Designing a minibinder against a TRAM domain-containing protein

The target was a TRAM domain-containing protein from Verrucomicrobiota.

Target sequence, possibly a single domain of the protein: MQRPKVDDQLTLLTDTGKAEALCAEVLDDPAVEDGIILKVLARGSFERGQQCWIEDEDGSKIGATVKGVEPKQTIDTEVTLSAVLPSE

Starting binder sequence: GKDTYKVTLRAVVDAKAPKGTYPAVDGVPVPKGKRVKVDAKAKAKEKDGKLVFDIDAELPKAEELTPGFAVVKVLDPKKDLTAKLLIFFFPNN

Backbone model:
């Protein structure tokens, strides 16, 4: 999967289903080679430590771990994800 | 013209810090199986410490519509209450 960009529409795939997500921020993870930290806005229930897949519009997937969850007043939840991009 | 349909949205944000916010609007009919992103510009009305944007958007027609929601990113709010908006349409899951 290519590095996600701000304003990309992504899918989070969990063992219970799919959640639509909007990429709000992408940072490099300095602790992990090829690692990224994403902040997404998603509808659903998420827990820190949860495993999921991030799927882009092309159907490409990478594994991710939920590192943080911040409920908003609206129907959206801010979810912080860590993931590792595949090397070339 | 093009095969599109219109959606009207009302997005409400705190007037103190509107830039970079993502208000959500539920109850929007969206194309099934398609992701839609639309640029928009709107002028807000200020009411009770909030900015209220009434937005018209045109979406591509699809063979099937499904219940969904919209997220409105407020990009460039001006002192005259106009703003550049980016609107993302999602299905409910």
């Amino acid at each position: 999967m290519q590095r996600p960009k701000v304003d990309d529409q992504l899918t989070l795939l969990t063992d219970t289903g799919k959640a639509e997500a909007l990429c709000a921020e992408v940072l490099d993870d300095p602790a992990v080679e090829d690692g990224i930290i994403l902040k997404v806005l998603a509808r659903g229930s998420f827990e820190r430590g949860q495993q999921c897949w991030i799927e882009d519009e092309d159907g490409s997937k990478i594994g991710a771990t939920v590192k943080g969850v911040e409920p908003k007043q609206t129907i959206d939840t801010e979810v912080t994800l860590s993931a590792v991009l595949p090397s070339e | 013209g093009k095969d599109t349909y219109k959606v009207t949205l009302r997005a409400v944000v705190d007037a103190k810090a509107p830039k970079g916010t993502y208000p959500a609007v539920d109850g929007v009919p969206v194309p099934k199986g398609k992701r839609v992103k639309v640029d928009a510009k709107a002028k807000a009305k200020e009411k009770d410490g909030k900015l209220v944007f009434d937005i018209d958007a045109e979406l591509p027609k699809a063979e099937e519509l499904t219940p969904g929601f919209a997220v409105v990113k407020v990009l460039d709010p001006k002192k005259d209450l106009t703003a550049k908006l980016l609107i993302f349409f999602f299905p409910n899951n």

Every structure and every change in binding described here came from prediction, not measurement.

1. The first candidate carried the binder substitutions R35K/V72I/N92D and ranked far lower than the starting design. The binder's loop residue R35 had hydrogen-bonded to target T11 and the backbone of Q9, and formed a salt bridge with target E20. Lysine keeps the charge but probably cannot span such a network. Binder positions 72 and 92 had no lasting contacts, but could have contributed, and no reliable complex emerged to settle the matter.

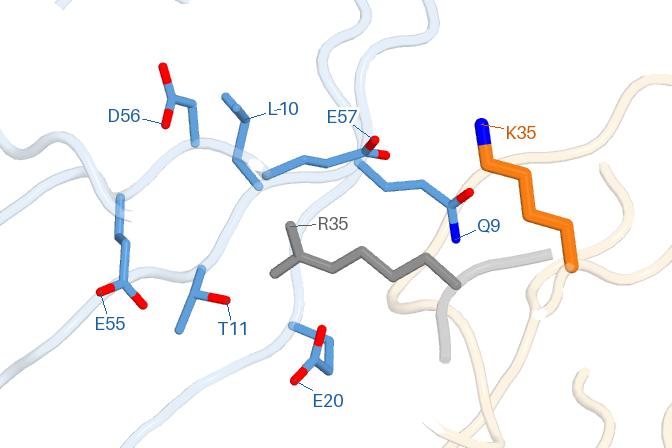
R35K overlaid on the earlier pose near target Q9, T11 and E20, with the old side chain gray, the new one orange and target residues blue. These views use one predicted model apiece and draw its polar contacts as dashes; the text counts only contacts that most of the models share.

2. F69W/F90T/N92E, also made on the starting design, gave a large predicted loss. Binder F69 had rested against target R43, and F90 against target Q9, E20 and A21. Threonine would cover less of that surface and tryptophan might crowd its neighbors, although the candidate's placement was too uncertain to show either effect.

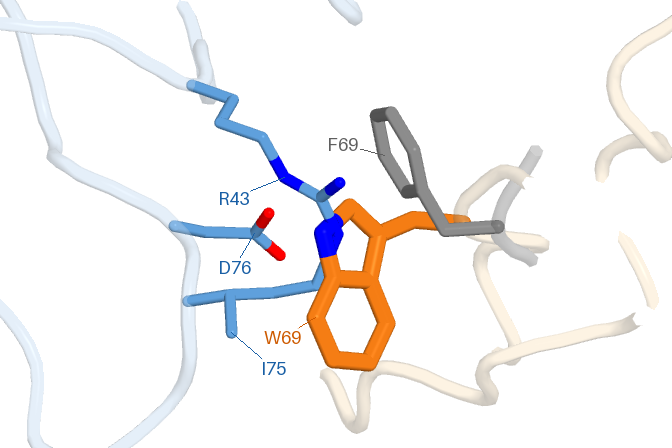
F69W overlaid on the earlier pose, with target R43, I75 and D76.

3. With V71R alone, predicted affinity fell sharply. V71, on binder strand 5, had just grazed target L22, and with arginine no convincing complex formed. A likely reason was the cost of burying a charge beside a hydrophobic leucine.

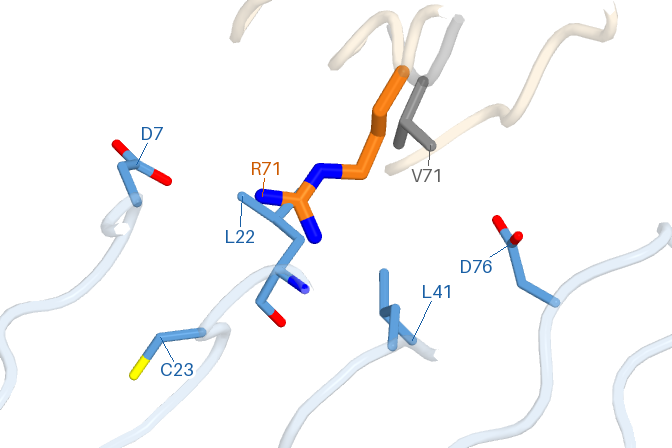
V71R superimposed on the earlier pose, near target L22, L41 and D76.

4. A24Y/F69D/L86I ranked far worse than the start. Binder A24 had lain at the edge of target T74 and I75, F69 against target R43, and L86 against target D7. Aspartate could in principle pair with that arginine, but no dependable binding mode appeared. Losing the ring at 69 or adding one at 24 could each have hurt.

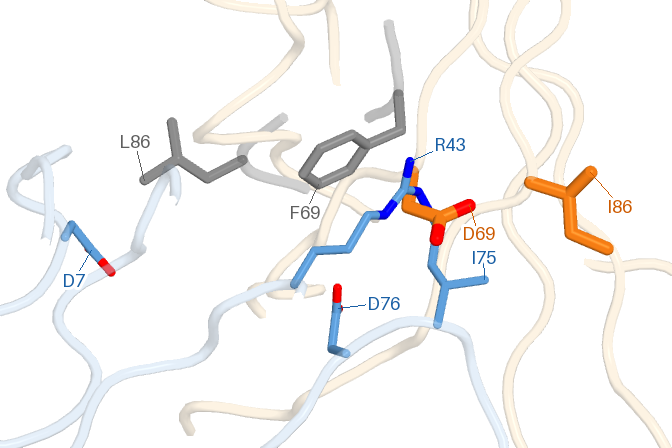
F69D/L86I overlaid on the earlier pose, with target D7, R43, I75 and D76.

5. F88V by itself produced a large predicted loss. F88, on binder strand 6, had covered target D7, Q9 and L22. The shorter valine probably could not fill that space, and the binder no longer had a well-defined position on the target.

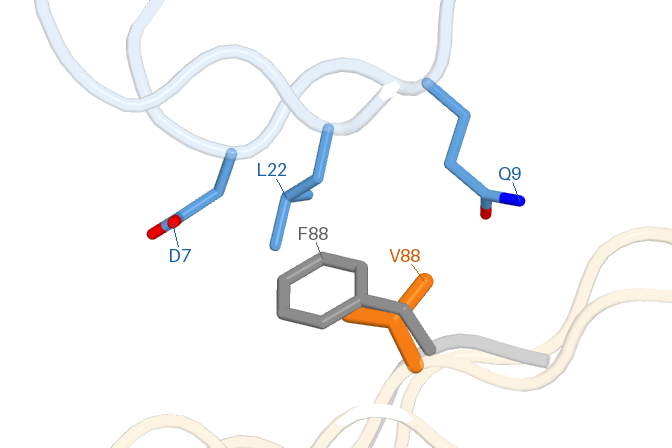
F88V beside target D7, Q9 and L22.

6. The single substitution A24F ranked far lower. Alanine on binder strand 2 had only brushed target T74 and I75, yet phenylalanine left the complex uncertain. A light contact need not mean spare room: this result, like the candidate containing A24Y, suggested that a ring did not fit.

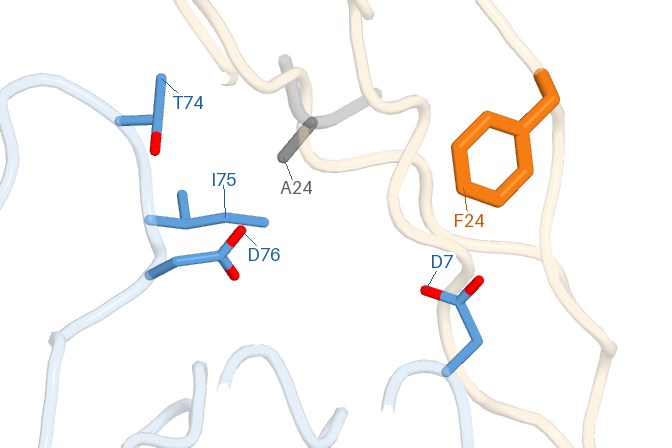
A24F superimposed on the earlier pose, near target T74, I75 and D76.

7. With A17D/E58R/V71F, predicted affinity rose, and this candidate became the best design so far. Where valine had scarcely reached target L22, binder F71 lay against target L22, L41 and D76. Binder F69 also gained contact with target E20, while binder L86 loosened from target D7. Neither D17 nor R58 engaged the target consistently, so better coverage of the two leucines was the likeliest explanation, though V71F was never tested alone.

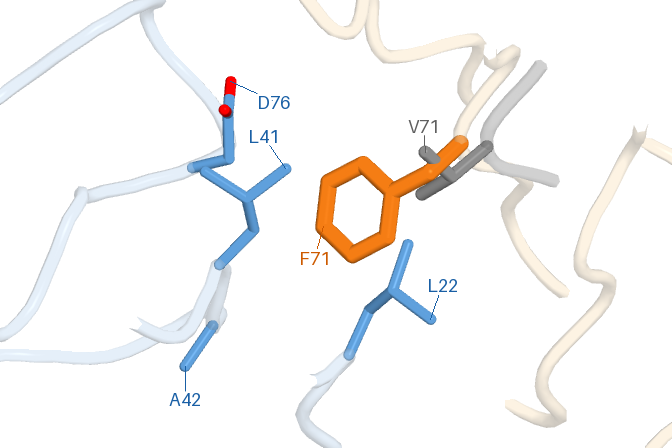
V71F with target L22, L41, A42 and D76.

8. Adding L86I/F88M/F90I to that design caused a large predicted loss. Binder L86 had been marginal to the interface, but F88 and F90 together had spanned target D7, Q9, E20, A21 and L22. The replacements were all hydrophobic, yet gave no reliable complex, which suggested that the size and flat shape of the rings mattered.

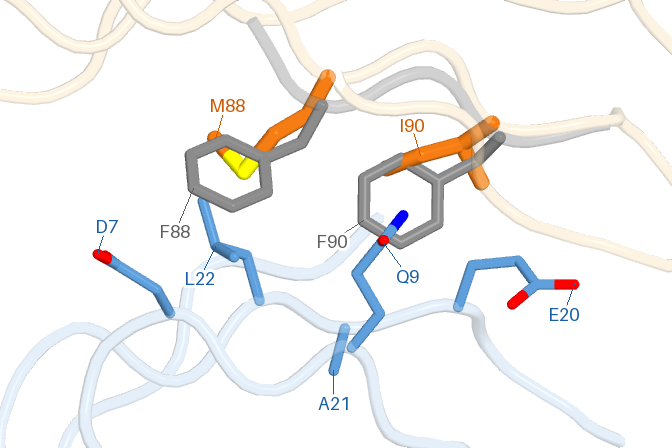
F88M/F90I overlaid on the earlier pose, with target D7, Q9, E20, A21 and L22.

9. P23V/G27S/L86K ranked higher and was carried forward as the best design so far. The new residues did little directly: V23 skimmed target T74 and I75, K86 skimmed target D7, and S27 had no regular partner. However, binder A24 gained a backbone-to-backbone hydrogen bond with target T74, binder K37 settled against target Q9, and binder F71 exchanged target D76 for I75. Binder D26 lost contact with target I75, and binder N92 its hydrogen bond to target R43. Removing proline may have freed strand 2 to meet the target loop, but the three effects could not be separated.

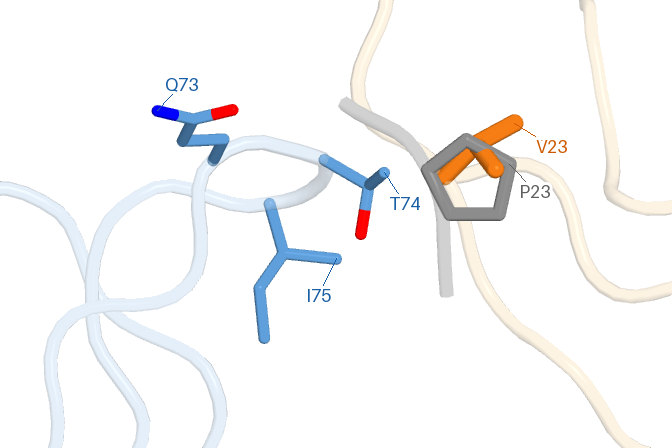
P23V alongside target Q73, T74 and I75.

10. V36Q, made on this new design, ranked far worse. V36, on binder strand 3, had made only glancing contact with target Q9, so the contacts did not explain why the complex became uncertain. Valine favors strands and may have supported the neighboring binder residues R35 and K37.

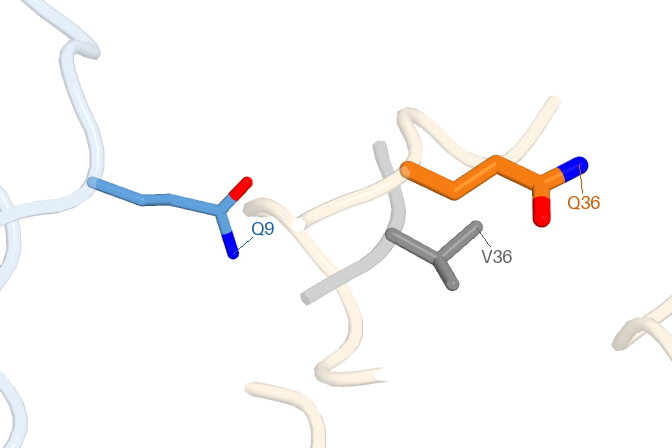
V36Q overlaid on the earlier pose, beside target Q9.

11. For V36T/F88S/F90L, predicted affinity fell steeply. No trustworthy arrangement remained once the binder rings covering target Q9, L22 and their neighbors were gone. Given the result for F88V, a small polar serine at 88 might have been enough, so threonine at 36 could not be judged separately.

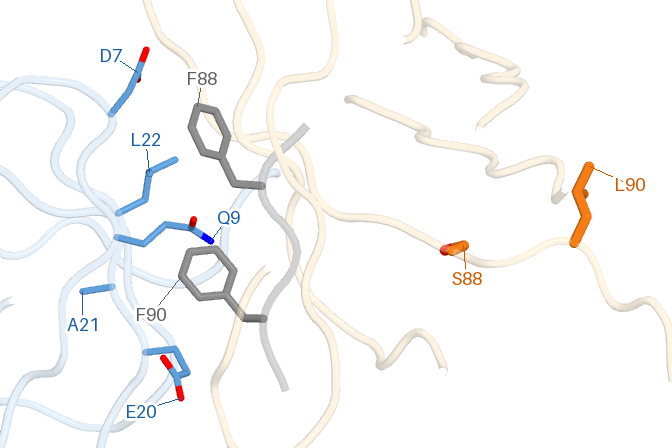
F88S/F90L superimposed on the earlier pose, with target D7, Q9, E20, A21 and L22.

12. V36S alone brought a large predicted loss. As with glutamine, the binding mode became unclear, and valine's faint contact with target Q9 offered little explanation. Both a larger and a smaller polar residue had now fared badly, consistent with a structural role for this valine.

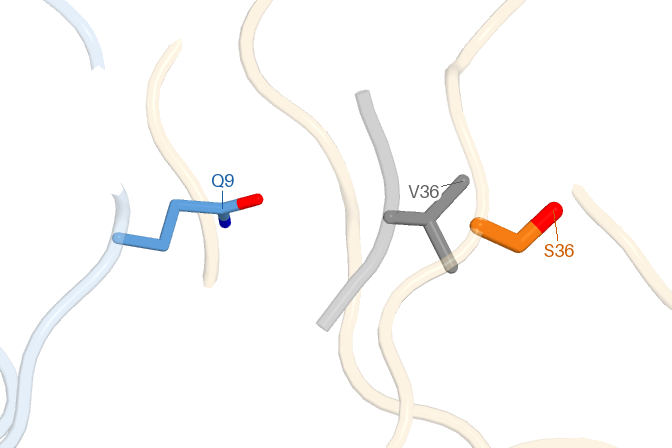
V36S overlaid on the earlier pose, beside target Q9.

13. K73R ranked far lower than the best design so far. K73, on binder strand 5, had lain against target D7 and formed a salt bridge with it. Arginine preserved the charge but not a credible complex, perhaps because its broad guanidinium group did not fit where lysine had.

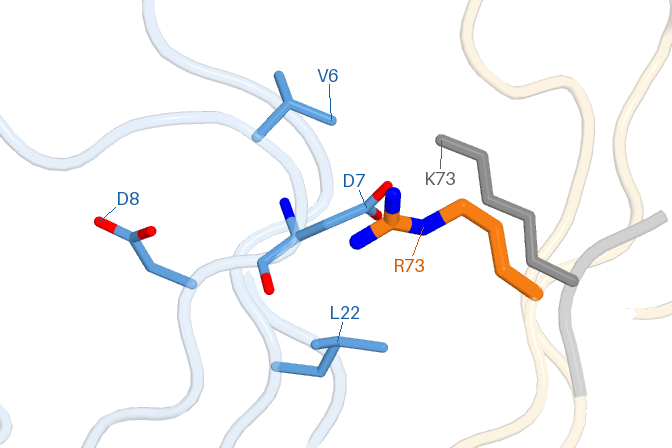
K73R superimposed on the earlier pose, near target V6, D7, D8 and L22.

14. With Y22G/A24P/F88W, predicted affinity fell a long way. Binder Y22 had hydrogen-bonded to target D7 and covered target L22, A24 and L41, which glycine cannot do. Proline at binder position 24 could disturb the backbone bond to target T74, and tryptophan at 88 might be too large. The modelled complex was too doubtful to distinguish these causes.

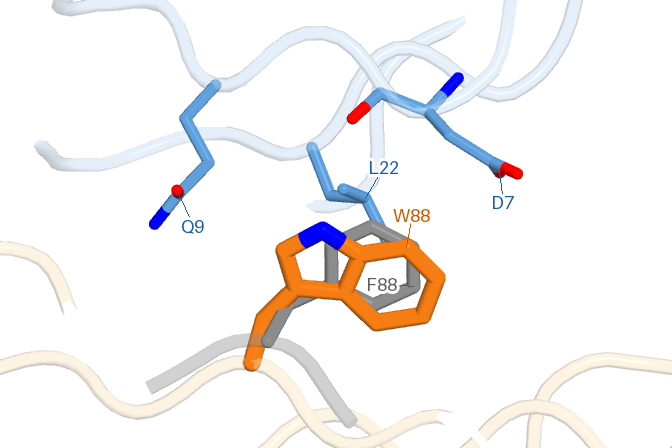
F88W with target D7, Q9 and L22.

15. Y22L/R35N/F88Y ranked far worse. Leucine at binder position 22 still met target L22 and L41 but lost target A24 and the hydrogen bond to D7. Binder N35 merely rested on target Q9, without arginine's polar network. Binder Y88 kept the old ring's contacts and added a hydrogen bond to target D7. Elsewhere, binder A24 lost its bond to target T74, and binder K73 sat less closely against target D7. The losses apparently outweighed the new bond.

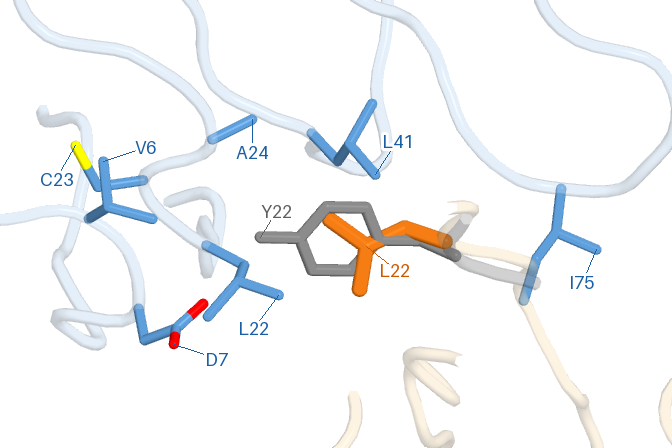
Y22L among target D7, L22, A24 and L41.

16. K37E/F88I/F90V led to a large predicted loss. Binder K37 had hydrogen-bonded to the backbone of target D7 and touched Q9. Glutamate would bring negative charge near that aspartate, while the other substitutions removed both rings from strand 6. Any of these could explain the lack of a reliable complex.

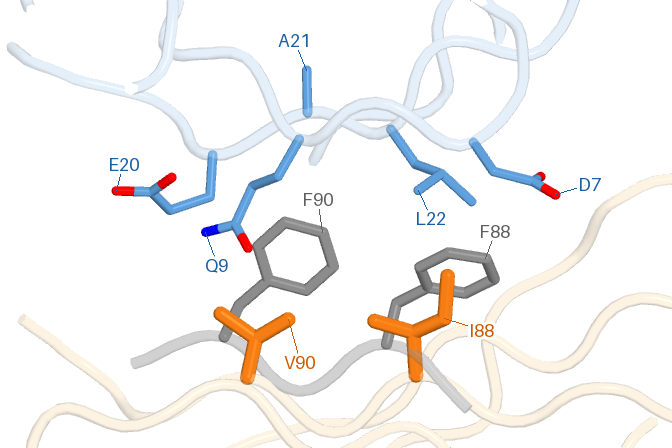
F88I/F90V with target D7, Q9, E20, A21 and L22.

17. Y22I/R35W/F69W ranked lower, though less drastically. Binder W35 lay against target Q9, L10, E20 and E57 and hydrogen-bonded to E20, perhaps partly offsetting the loss of arginine's salt bridge and hydrogen bonds. Binder I22 kept only target L41, and W69 only target R43. Packing also thinned at binder K37, K73 and F90.

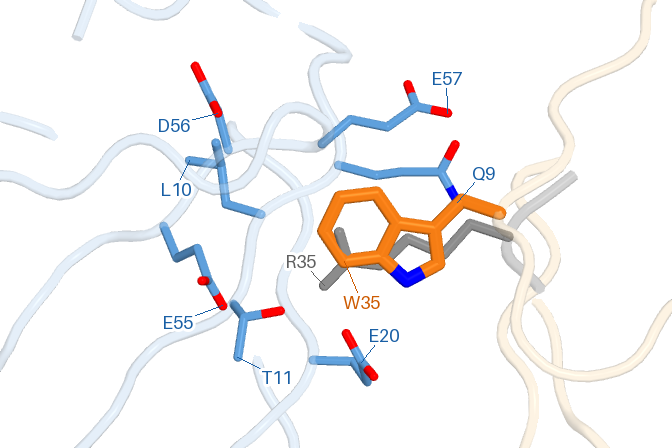
R35W near target Q9, L10, T11, E20 and E57.

18. With D26H/R35S/F88Y, predicted affinity fell sharply. Binder D26 and R35 had formed salt bridges with target R43 and E20, respectively. Removing both was a plausible reason that the binder could no longer be placed with confidence, although the added hydroxyl at 88 may also have mattered.

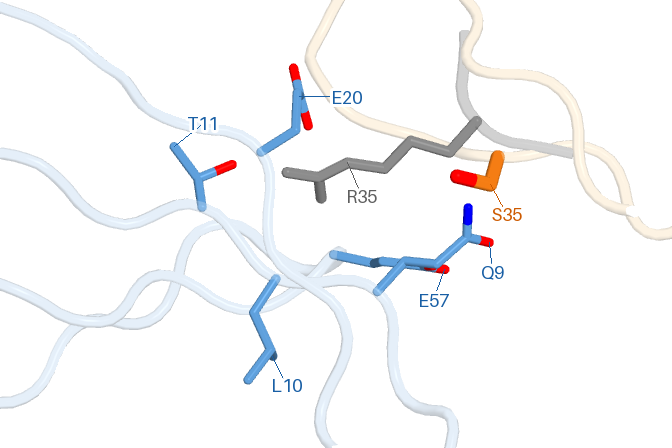
R35S overlaid on the earlier pose, with target Q9, L10, T11 and E20.

19. V52E gave a predicted gain and was kept. Neither side chain at this position on binder strand 4 made lasting contact with the target. Elsewhere, binder A24 and F71 gained contact with target D76, and binder D26 with target I75, while A24 lost its backbone bond to target T74 and F71 left target I75. These shifts did not clearly explain the gain, which was presumably indirect.

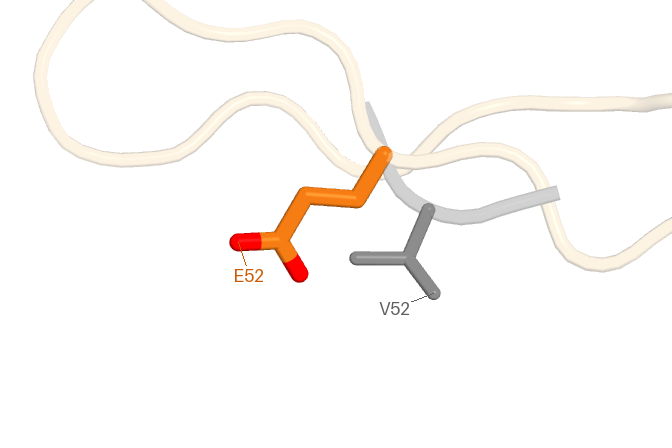
V52E, with no target residue near enough to be drawn.

That candidate was the best overall. It carried A17D/P23V/G27S/V52E/E58R/V71F/L86K, ranked far better than the start and had a confidently predicted interface.

Final binder sequence: GKDTYKVTLRAVVDAKDPKGTYVAVDSVPVPKGKRVKVDAKAKAKEKDGKLEFDIDARLPKAEELTPGFAFVKVLDPKKDLTAKLKIFFFPNN

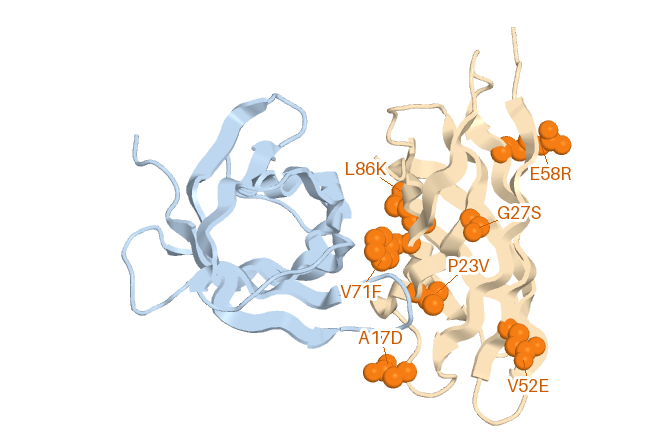
The final complex, with the target pale blue, the binder pale orange and side chains that differ from the start as orange spheres.

The predictions favored aromatic coverage of the target's strands: binder Y22 and F71 over target L22 and L41, F88 and F90 over target Q9 and L22, and F69 against target E20 and R43. The evidence was clearest for phenylalanine at 88, since the other rings were only added or removed in combinations.

Around these rings, the favored design matched charges, pairing binder R35 with target E20, K73 with target D7, and D26 with target R43. Binder R35 and K37 also hydrogen-bonded to the target's backbone, and the backbone of binder F89 to target Q9.

The predictions also favored a small alanine at binder position 24, valine at 36 and lysine at 73. They argued against a ring at 24, glutamine or serine at 36, arginine at 71 or 73, and a smaller side chain at 88.